# Side-chain swaps in a minibinder against ribosomal protein uL24

The target was the bacterial large ribosomal subunit protein uL24.

Target sequence: MRTMKIKTGDRVEVLAGKDRGKSGKVIQTFPPERRVVVEGLGRLTRHLRARGNQKGQLVTFWRPVDVSNVALLCPKCGKKTRVGAKTLDTGKRVRVCKKCHETI

Starting minibinder: SRRERREEILRSLRRRLRRLYEEFGMDEDDLEGPDNLVDRLMFFFQLLDQTAPDMSPEEQRRLRRRSEALRRELRRPRRQ

Here is the predicted structure of the unmutated complex.
């Protein structure tokens, strides 16, 4: 199974496409599809019609971005970085910033 | 052919996703992107997250199971 290193809650910067240079918080991930949803990018708003006993409502979508086109903004050093991994003595794997080498 | 089989699978997945959207009263065709079945499925997961407080837990589980089944099928044909 391919492991996606970007997680919900991360801040990322878009590296390519029309949103290049923009950044935001990852609010949802789709690991098998290798996509992430970044809040504030690719906004699309639609009205849902009422259904059953529920009123219609306004929903907002964010266009998913391929994970290969984003970079983590490290919460420790603030730099755009690649994500490494290491195994703790407990056997847990954690992420590390490849620029400052801190655990993310 | 393998292309024809893949196209049949994708048409089936698109029809099933369209039905899911119709249950929410939304026309899938109003979403951006031709042939962005992956994006449309991901939009549907966003829709489920935003509407979950307004639906019963049983309905939410049913819709999520149907959506996950589509997600699984979308991935499998690519290994050939």
């Amino acid at each position: 199974m391919r492991t996606m290193k970007i997680k919900t809650g991360d801040r990322v910067e878009v590296l390519a496409g029309k949103d290049r240079g923009k950044s935001g918080k990852v609010i949802q991930t789709f690991p098998p599809e290798r996509r992430v949803v970044v809040e504030g990018l690719g906004r699309l708003t639609r009205h849902l019609r009422a259904r059953g006993n529920q009123k219609g409502q306004l929903v907002t979508f964010w266009r998913p971005v391929d994970v290969s086109n984003v970079a983590l903004l490290c919460p420790k050093c603030g730099k755009k970085t690649r994500v490494g991994a290491k195994t703790l003595d407990t056997g847990k794997r954690v992420r590390v910033c490849k620029k400052c080498h801190e655990t993310i | 052919s393998r292309r024809e089989r893949r196209e049949e699978i994708l048409r089936s997945l698109r029809r099933r996703l369209r039905r899911l959207y119709e249950e929410f009263g939304m026309d899938e065709d109003d979403l951006e992107g031709p042939d962005n079945l992956v994006d449309r499925l991901m939009f549907f997961f966003q829709l489920l997250d935003q509407t979950a407080p307004d639906m019963s837990p049983e309905e939410q589980r049913r819709l999520r199971r149907r959506s996950e089944a589509l997600r699984r099928e979308l991935r499998r044909p690519r290994r050939q």

All structures and changes in binding described here were predicted by computation, and none was measured.

## 1. D54S

D54S, in the binder's second helix, left predicted binding unchanged, so the starting design remained the template. Asp54 had made a backbone hydrogen bond to target Gln54, and serine made it too. A main-chain bond needs no carboxylate, which probably explained the tolerance.

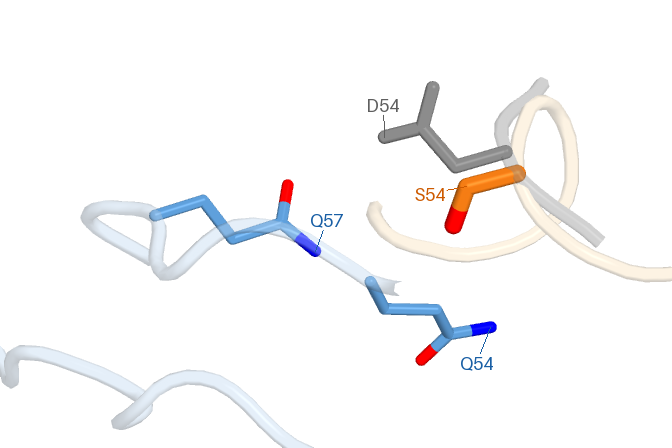
D54S, with the old side chain in gray, the new one in orange, and target Gln54 and Gln57 in blue. These views use one predicted model apiece and draw its polar contacts as dashes; the text follows the consensus of the predictions, so the two can differ.

## 2. M42W

With M42W, also in helix 2, the modelled interaction got weaker. Met42 had nestled among target Phe30, Glu33, Arg35 and Pro64, whereas the tryptophan mutant could not be placed reliably. A rigid indole may have been too bulky for a site that a flexible methionine could follow.

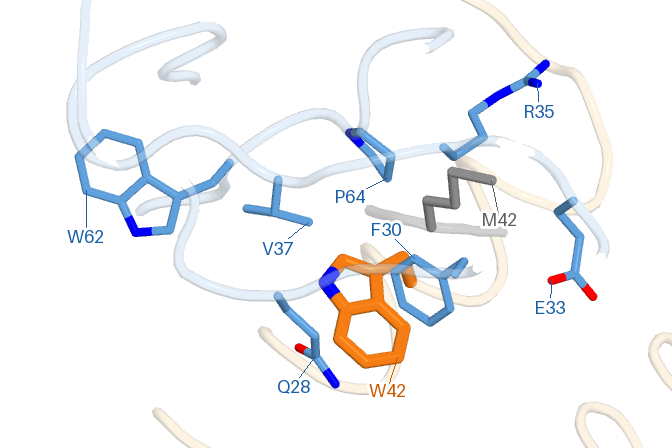
M42W amid target residues including Phe30, Glu33, Arg35 and Pro64.

## 3. G25Y

G25Y, in the loop after helix 1, was computed to be neutral and was not kept. Gly25 had only grazed target Arg49, while the tyrosine lay against target Arg51. Aromatic rings often pair well with arginine, but this contact brought no net gain.

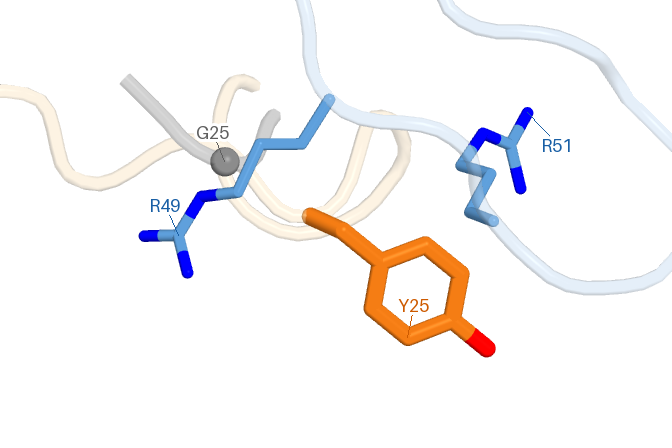
G25Y with target Arg49 and Arg51.

## 4. V38Q

Predicted binding improved with V38Q in helix 2, and this mutant became the template. Both valine and glutamine rested against target Glu33, and a longer, polar side chain plausibly suited that charged neighbor better. Binder Glu23 also gained a backbone hydrogen bond to target Arg51, so the benefit may not have been purely local.

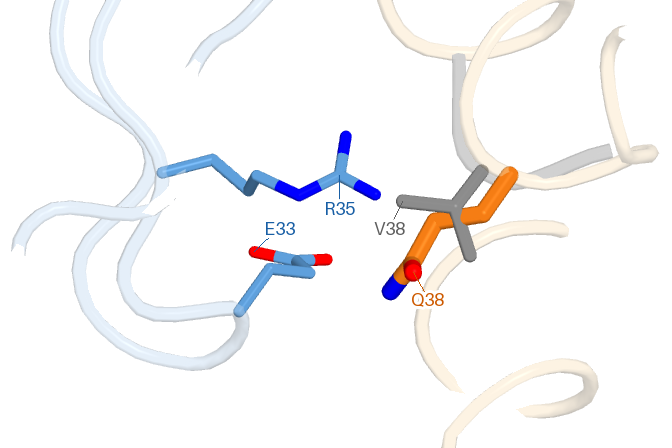
V38Q with target Glu33 and Arg35.

## 5. M26W

The loop swap M26W was inferior to the new template by the score. Met26 had covered target Leu48 and Phe61, and with tryptophan there the prediction no longer settled on a trustworthy arrangement. Both side chains are hydrophobic, so size or shape was the likelier problem.

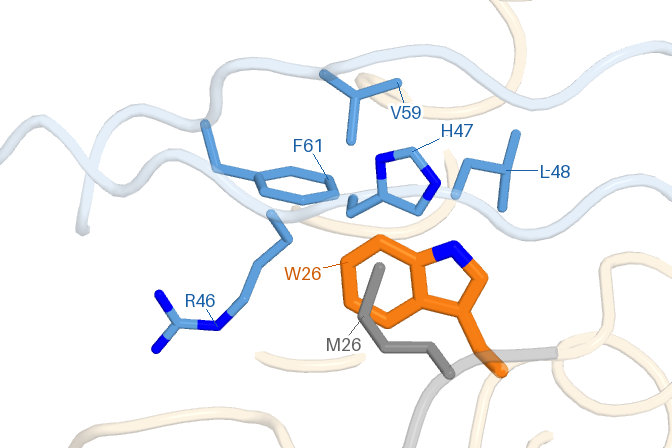
M26W near target Arg46, His47, Leu48, Val59 and Phe61.

## 6. F24L

The modelled interface deteriorated with F24L in helix 1. Phe24 had brushed target Leu48, Arg49 and Arg51, but leucine reached only Leu48. Elsewhere, binder Arg71 lost its packing against target Glu33. The broad ring may have contributed more than its light contacts suggested.

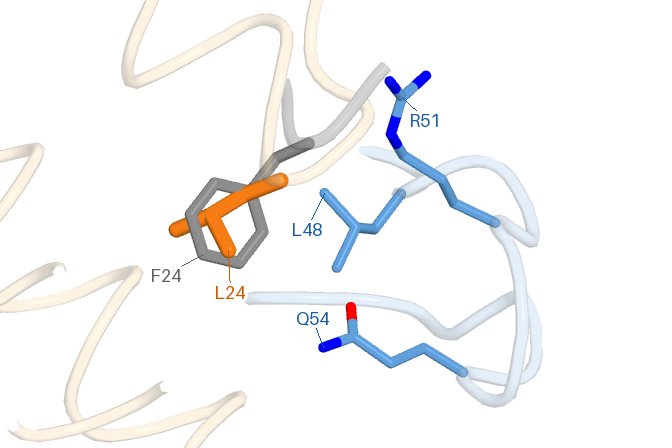
F24L with target Leu48, Arg51 and Gln54.

## 7. M42A

M42A reduced predicted binding. Alanine removed most of the side chain that had spanned target Phe30, Glu33, Arg35 and Pro64, and the binder's placement became uncertain. With both a larger and a smaller residue disfavored, this helix 2 position seemed to need something close to methionine's length and pliability.

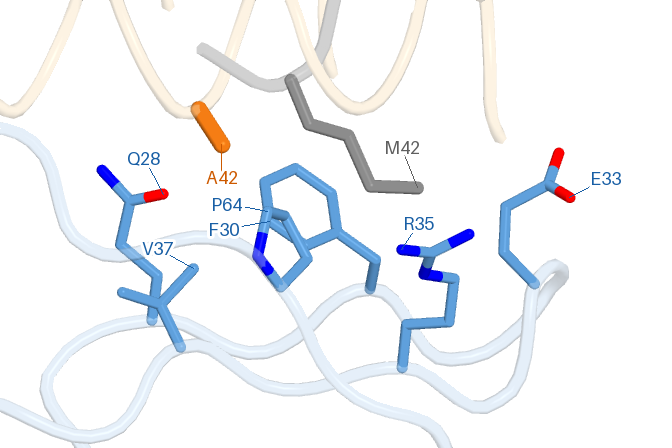
M42A surrounded by target residues including Phe30, Glu33, Arg35 and Pro64.

## 8. F45L

F45L, a turn further along helix 2, was computed to be unfavorable. Leucine still met target Phe30, as Phe45 had, but could offer no contact between aromatic rings. Packing was also lost between binder Gln46 and target Val37, and between binder Arg71 and target Glu33. A new contact from binder Gln50 to target Thr60 apparently did not compensate.

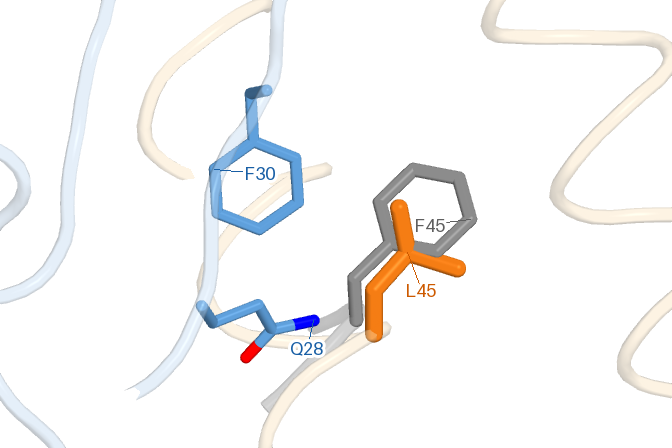
F45L with target Gln28 and Phe30.

## 9. F43Y

The modelled interaction got stronger with F43Y in helix 2, and the swap was carried forward. Phe43 had sat among target Leu44, Phe61, Arg63 and Pro64, and tyrosine retained all but Leu44. Its hydroxyl may have suited the polar surroundings of target Arg63, although no new hydrogen bond appeared to account for the gain.

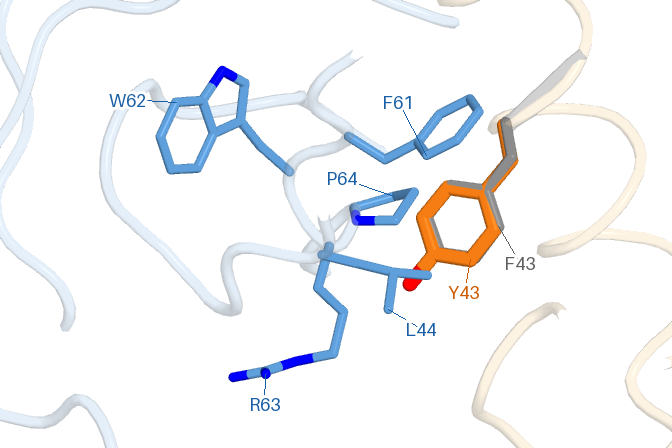
F43Y among target Leu44, Phe61, Trp62, Arg63 and Pro64.

## 10. T51V

T51V, later in helix 2, was superior by the score and joined the template. Thr51 had made glancing contact with target Leu48 and Gln57, and valine kept both while also skimming target Gln54. Replacing a hydroxyl with a methyl perhaps suited the nearby leucine. Elsewhere, binder Asp39 gained contact with target Pro64, while binder Gly25 lost a backbone hydrogen bond to target Arg49.

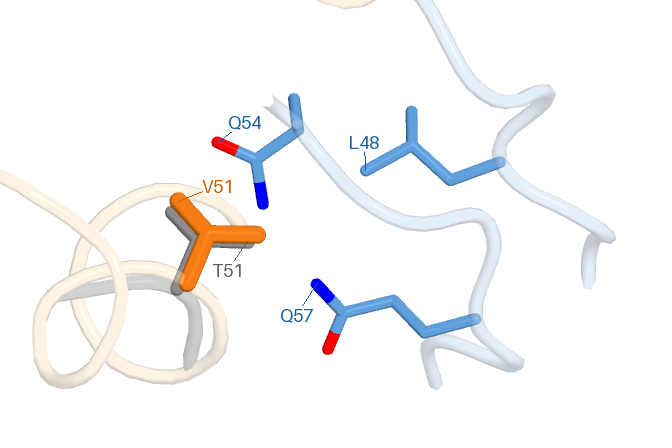
T51V with target Leu48, Gln54 and Gln57.

## 11. E22R

Predicted binding was unchanged by E22R in helix 1, and the template stayed as it was. Glu22 had been just within reach of target Arg51, and the arginine found no lasting partner. Binder Glu59 formed a salt bridge with target Arg51 as binder Asp39 slipped off target Pro64, changes that may have offset each other.

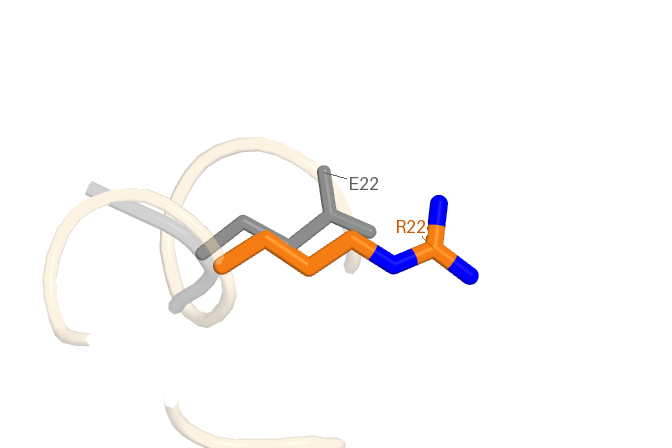
E22R, with no target residue close enough to be drawn.

## 12. Q50T

Q50T in helix 2 weakened the modelled interaction. Gln50 had leaned on target Val59 and hydrogen-bonded to the backbone of target Thr60. Threonine preserved the packing but not the bond, most likely because its hydroxyl could not reach as far as the glutamine amide.

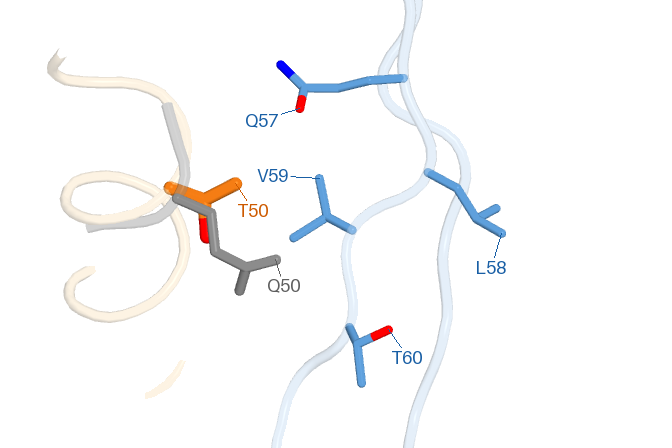
Q50T alongside target Gln57, Leu58, Val59 and Thr60.

## 13. G25Y

G25Y, now made on a template carrying V38Q+F43Y+T51V, sharply reduced predicted binding. Gly25 had lightly contacted target Arg49 and Arg51, and the mutant had no dependable bound position. The same swap had been neutral in the starting design, so the intervening changes may have left the loop less room to adjust. The contacts did not show how.

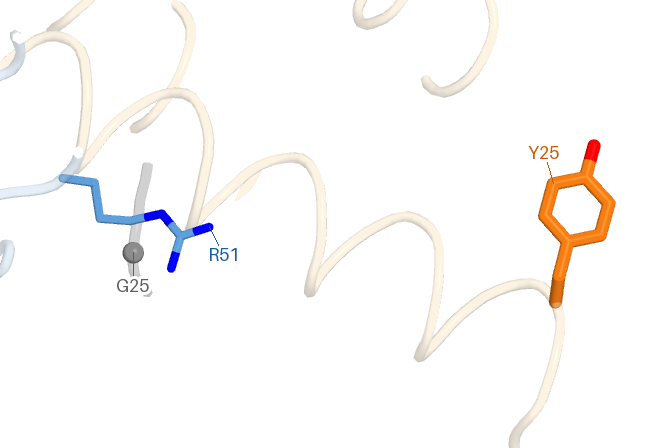
G25Y laid onto the earlier design's pose, with target Arg51.

## 14. R75E

The charge reversal R75E in helix 3 was computed to be unfavorable. Arg75 had lain across target Pro32 and Glu33, forming a salt bridge with the latter. Glutamate kept the proline contact but put a negative charge beside target Glu33, presumably turning attraction into repulsion.

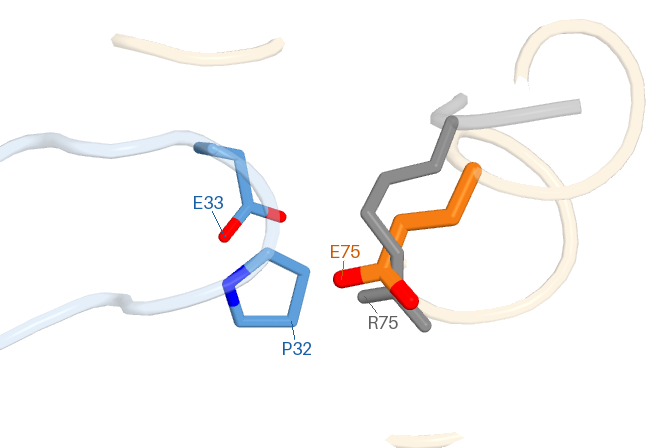
R75E with target Pro32 and Glu33.

## 15. R71V

With R71V, a turn earlier in helix 3, the modelled interface deteriorated. Arg71 had supplied both packing and a salt bridge to target Glu33, whereas the short valine made no persistent contact. Together with the previous mutant, this suggested that both binder arginines contributed around that glutamate.

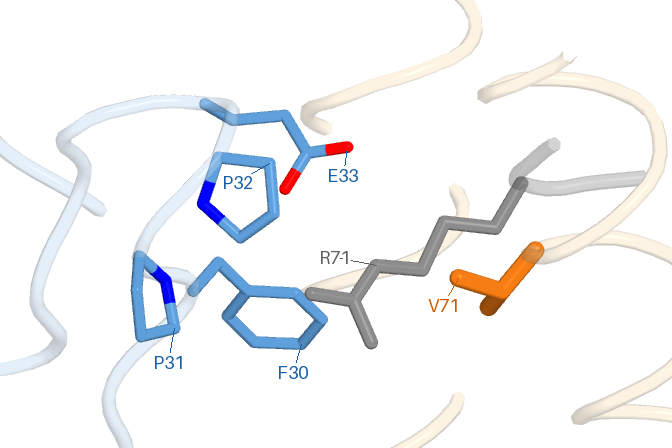
R71V with target Phe30, Pro31, Pro32 and Glu33.

## 16. E28M

E28M, in the loop between helices 1 and 2, improved predicted binding and was kept. Neither glutamate nor methionine held a steady contact with the target, so direct interactions did not explain the result. Nearby, binder Leu31 traded target Phe61 for target Arg46, hinting that the loop had resettled.

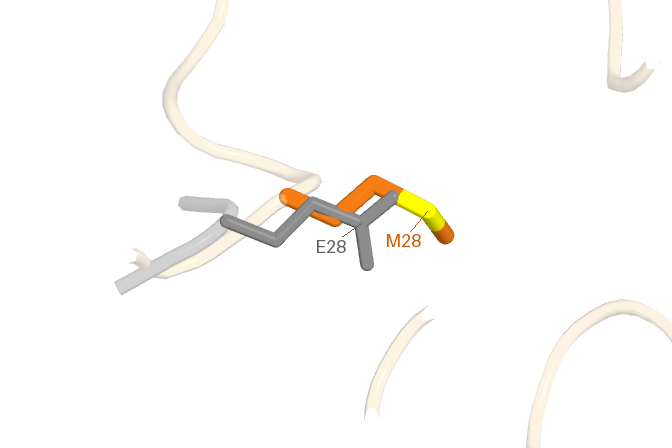
E28M, with no target residue near enough to appear.

## 17. Y43L

Y43L in helix 2 was far inferior by the score. In this template Tyr43 had engaged target Leu44, Phe61, Trp62, Arg63 and Pro64, of which leucine held only Phe61 and Pro64. Binder Leu31 also lost target Leu44, and binder Arg75 lost its salt bridge with target Glu33. Since phenylalanine had served here and tyrosine had done better, the site appeared to call for a broad aromatic ring.

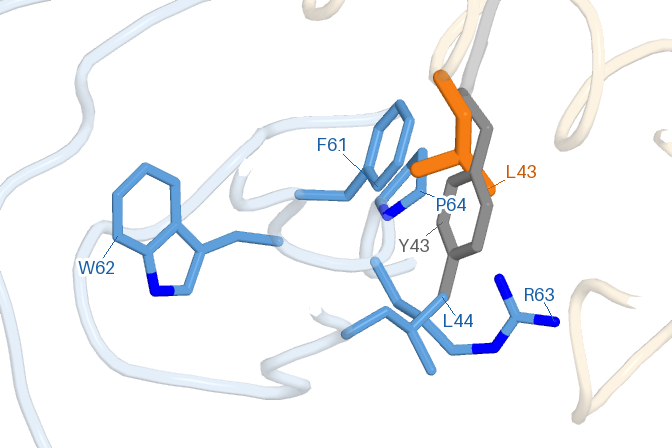
Y43L among target Leu44, Phe61, Trp62, Arg63 and Pro64.

## The final design

The best design was the template reached with mutant 16, E28M+V38Q+F43Y+T51V. Its predicted binding was greatly improved over the start, and its interface was modelled with confidence.

Final sequence: SRRERREEILRSLRRRLRRLYEEFGMDMDDLEGPDNLQDRLMYFFQLLDQVAPDMSPEEQRRLRRRSEALRRELRRPRRQ

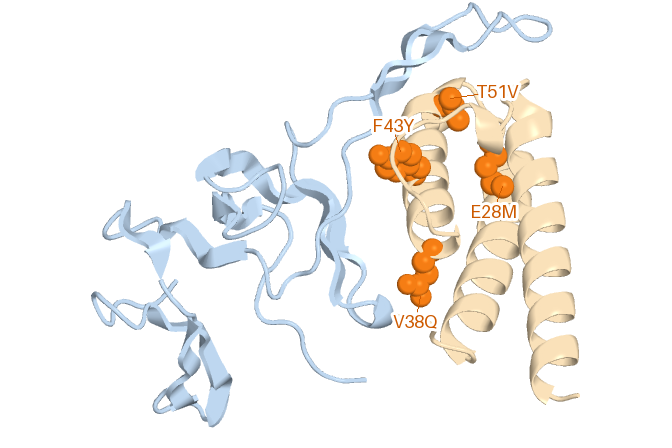
The whole final complex, with the target in pale blue, the binder in pale orange, and side chains that differ from the start as orange spheres.

## What uL24 wanted from a binder

The predictions favored an interface centered on helix 2. They preferred an aromatic ring at binder position 43, with tyrosine the best tried, against target Leu44 and the stretch from Phe61 to Pro64. Beside it, they favored a flexible methionine at 42 and phenylalanine at 45, both meeting target Phe30. Binder Met26 and Leu47 covered target Leu48 and Phe61, although Leu47 was never varied, and binder Phe24 did better than leucine beside target Leu48 and Arg51.

Around this core, the models favored polar side chains with reach. Binder Gln46 and Gln50 hydrogen-bonded to the target backbone, and binder Asp39 paired with target Arg35, though of these only Gln50 was tested. Target Glu33 was best served by glutamine at binder position 38 and arginines at 71 and 75. Valine at 51 and methionine at 28 also helped, for less evident reasons.

The predictions argued against tryptophan at binder positions 26 and 42, alanine at 42, leucine in place of the interface aromatics, a shorter side chain at 50, and negative charge near target Glu33. Glycine was the safer choice at binder position 25, where a tyrosine tolerated in one template was strongly disfavored in another.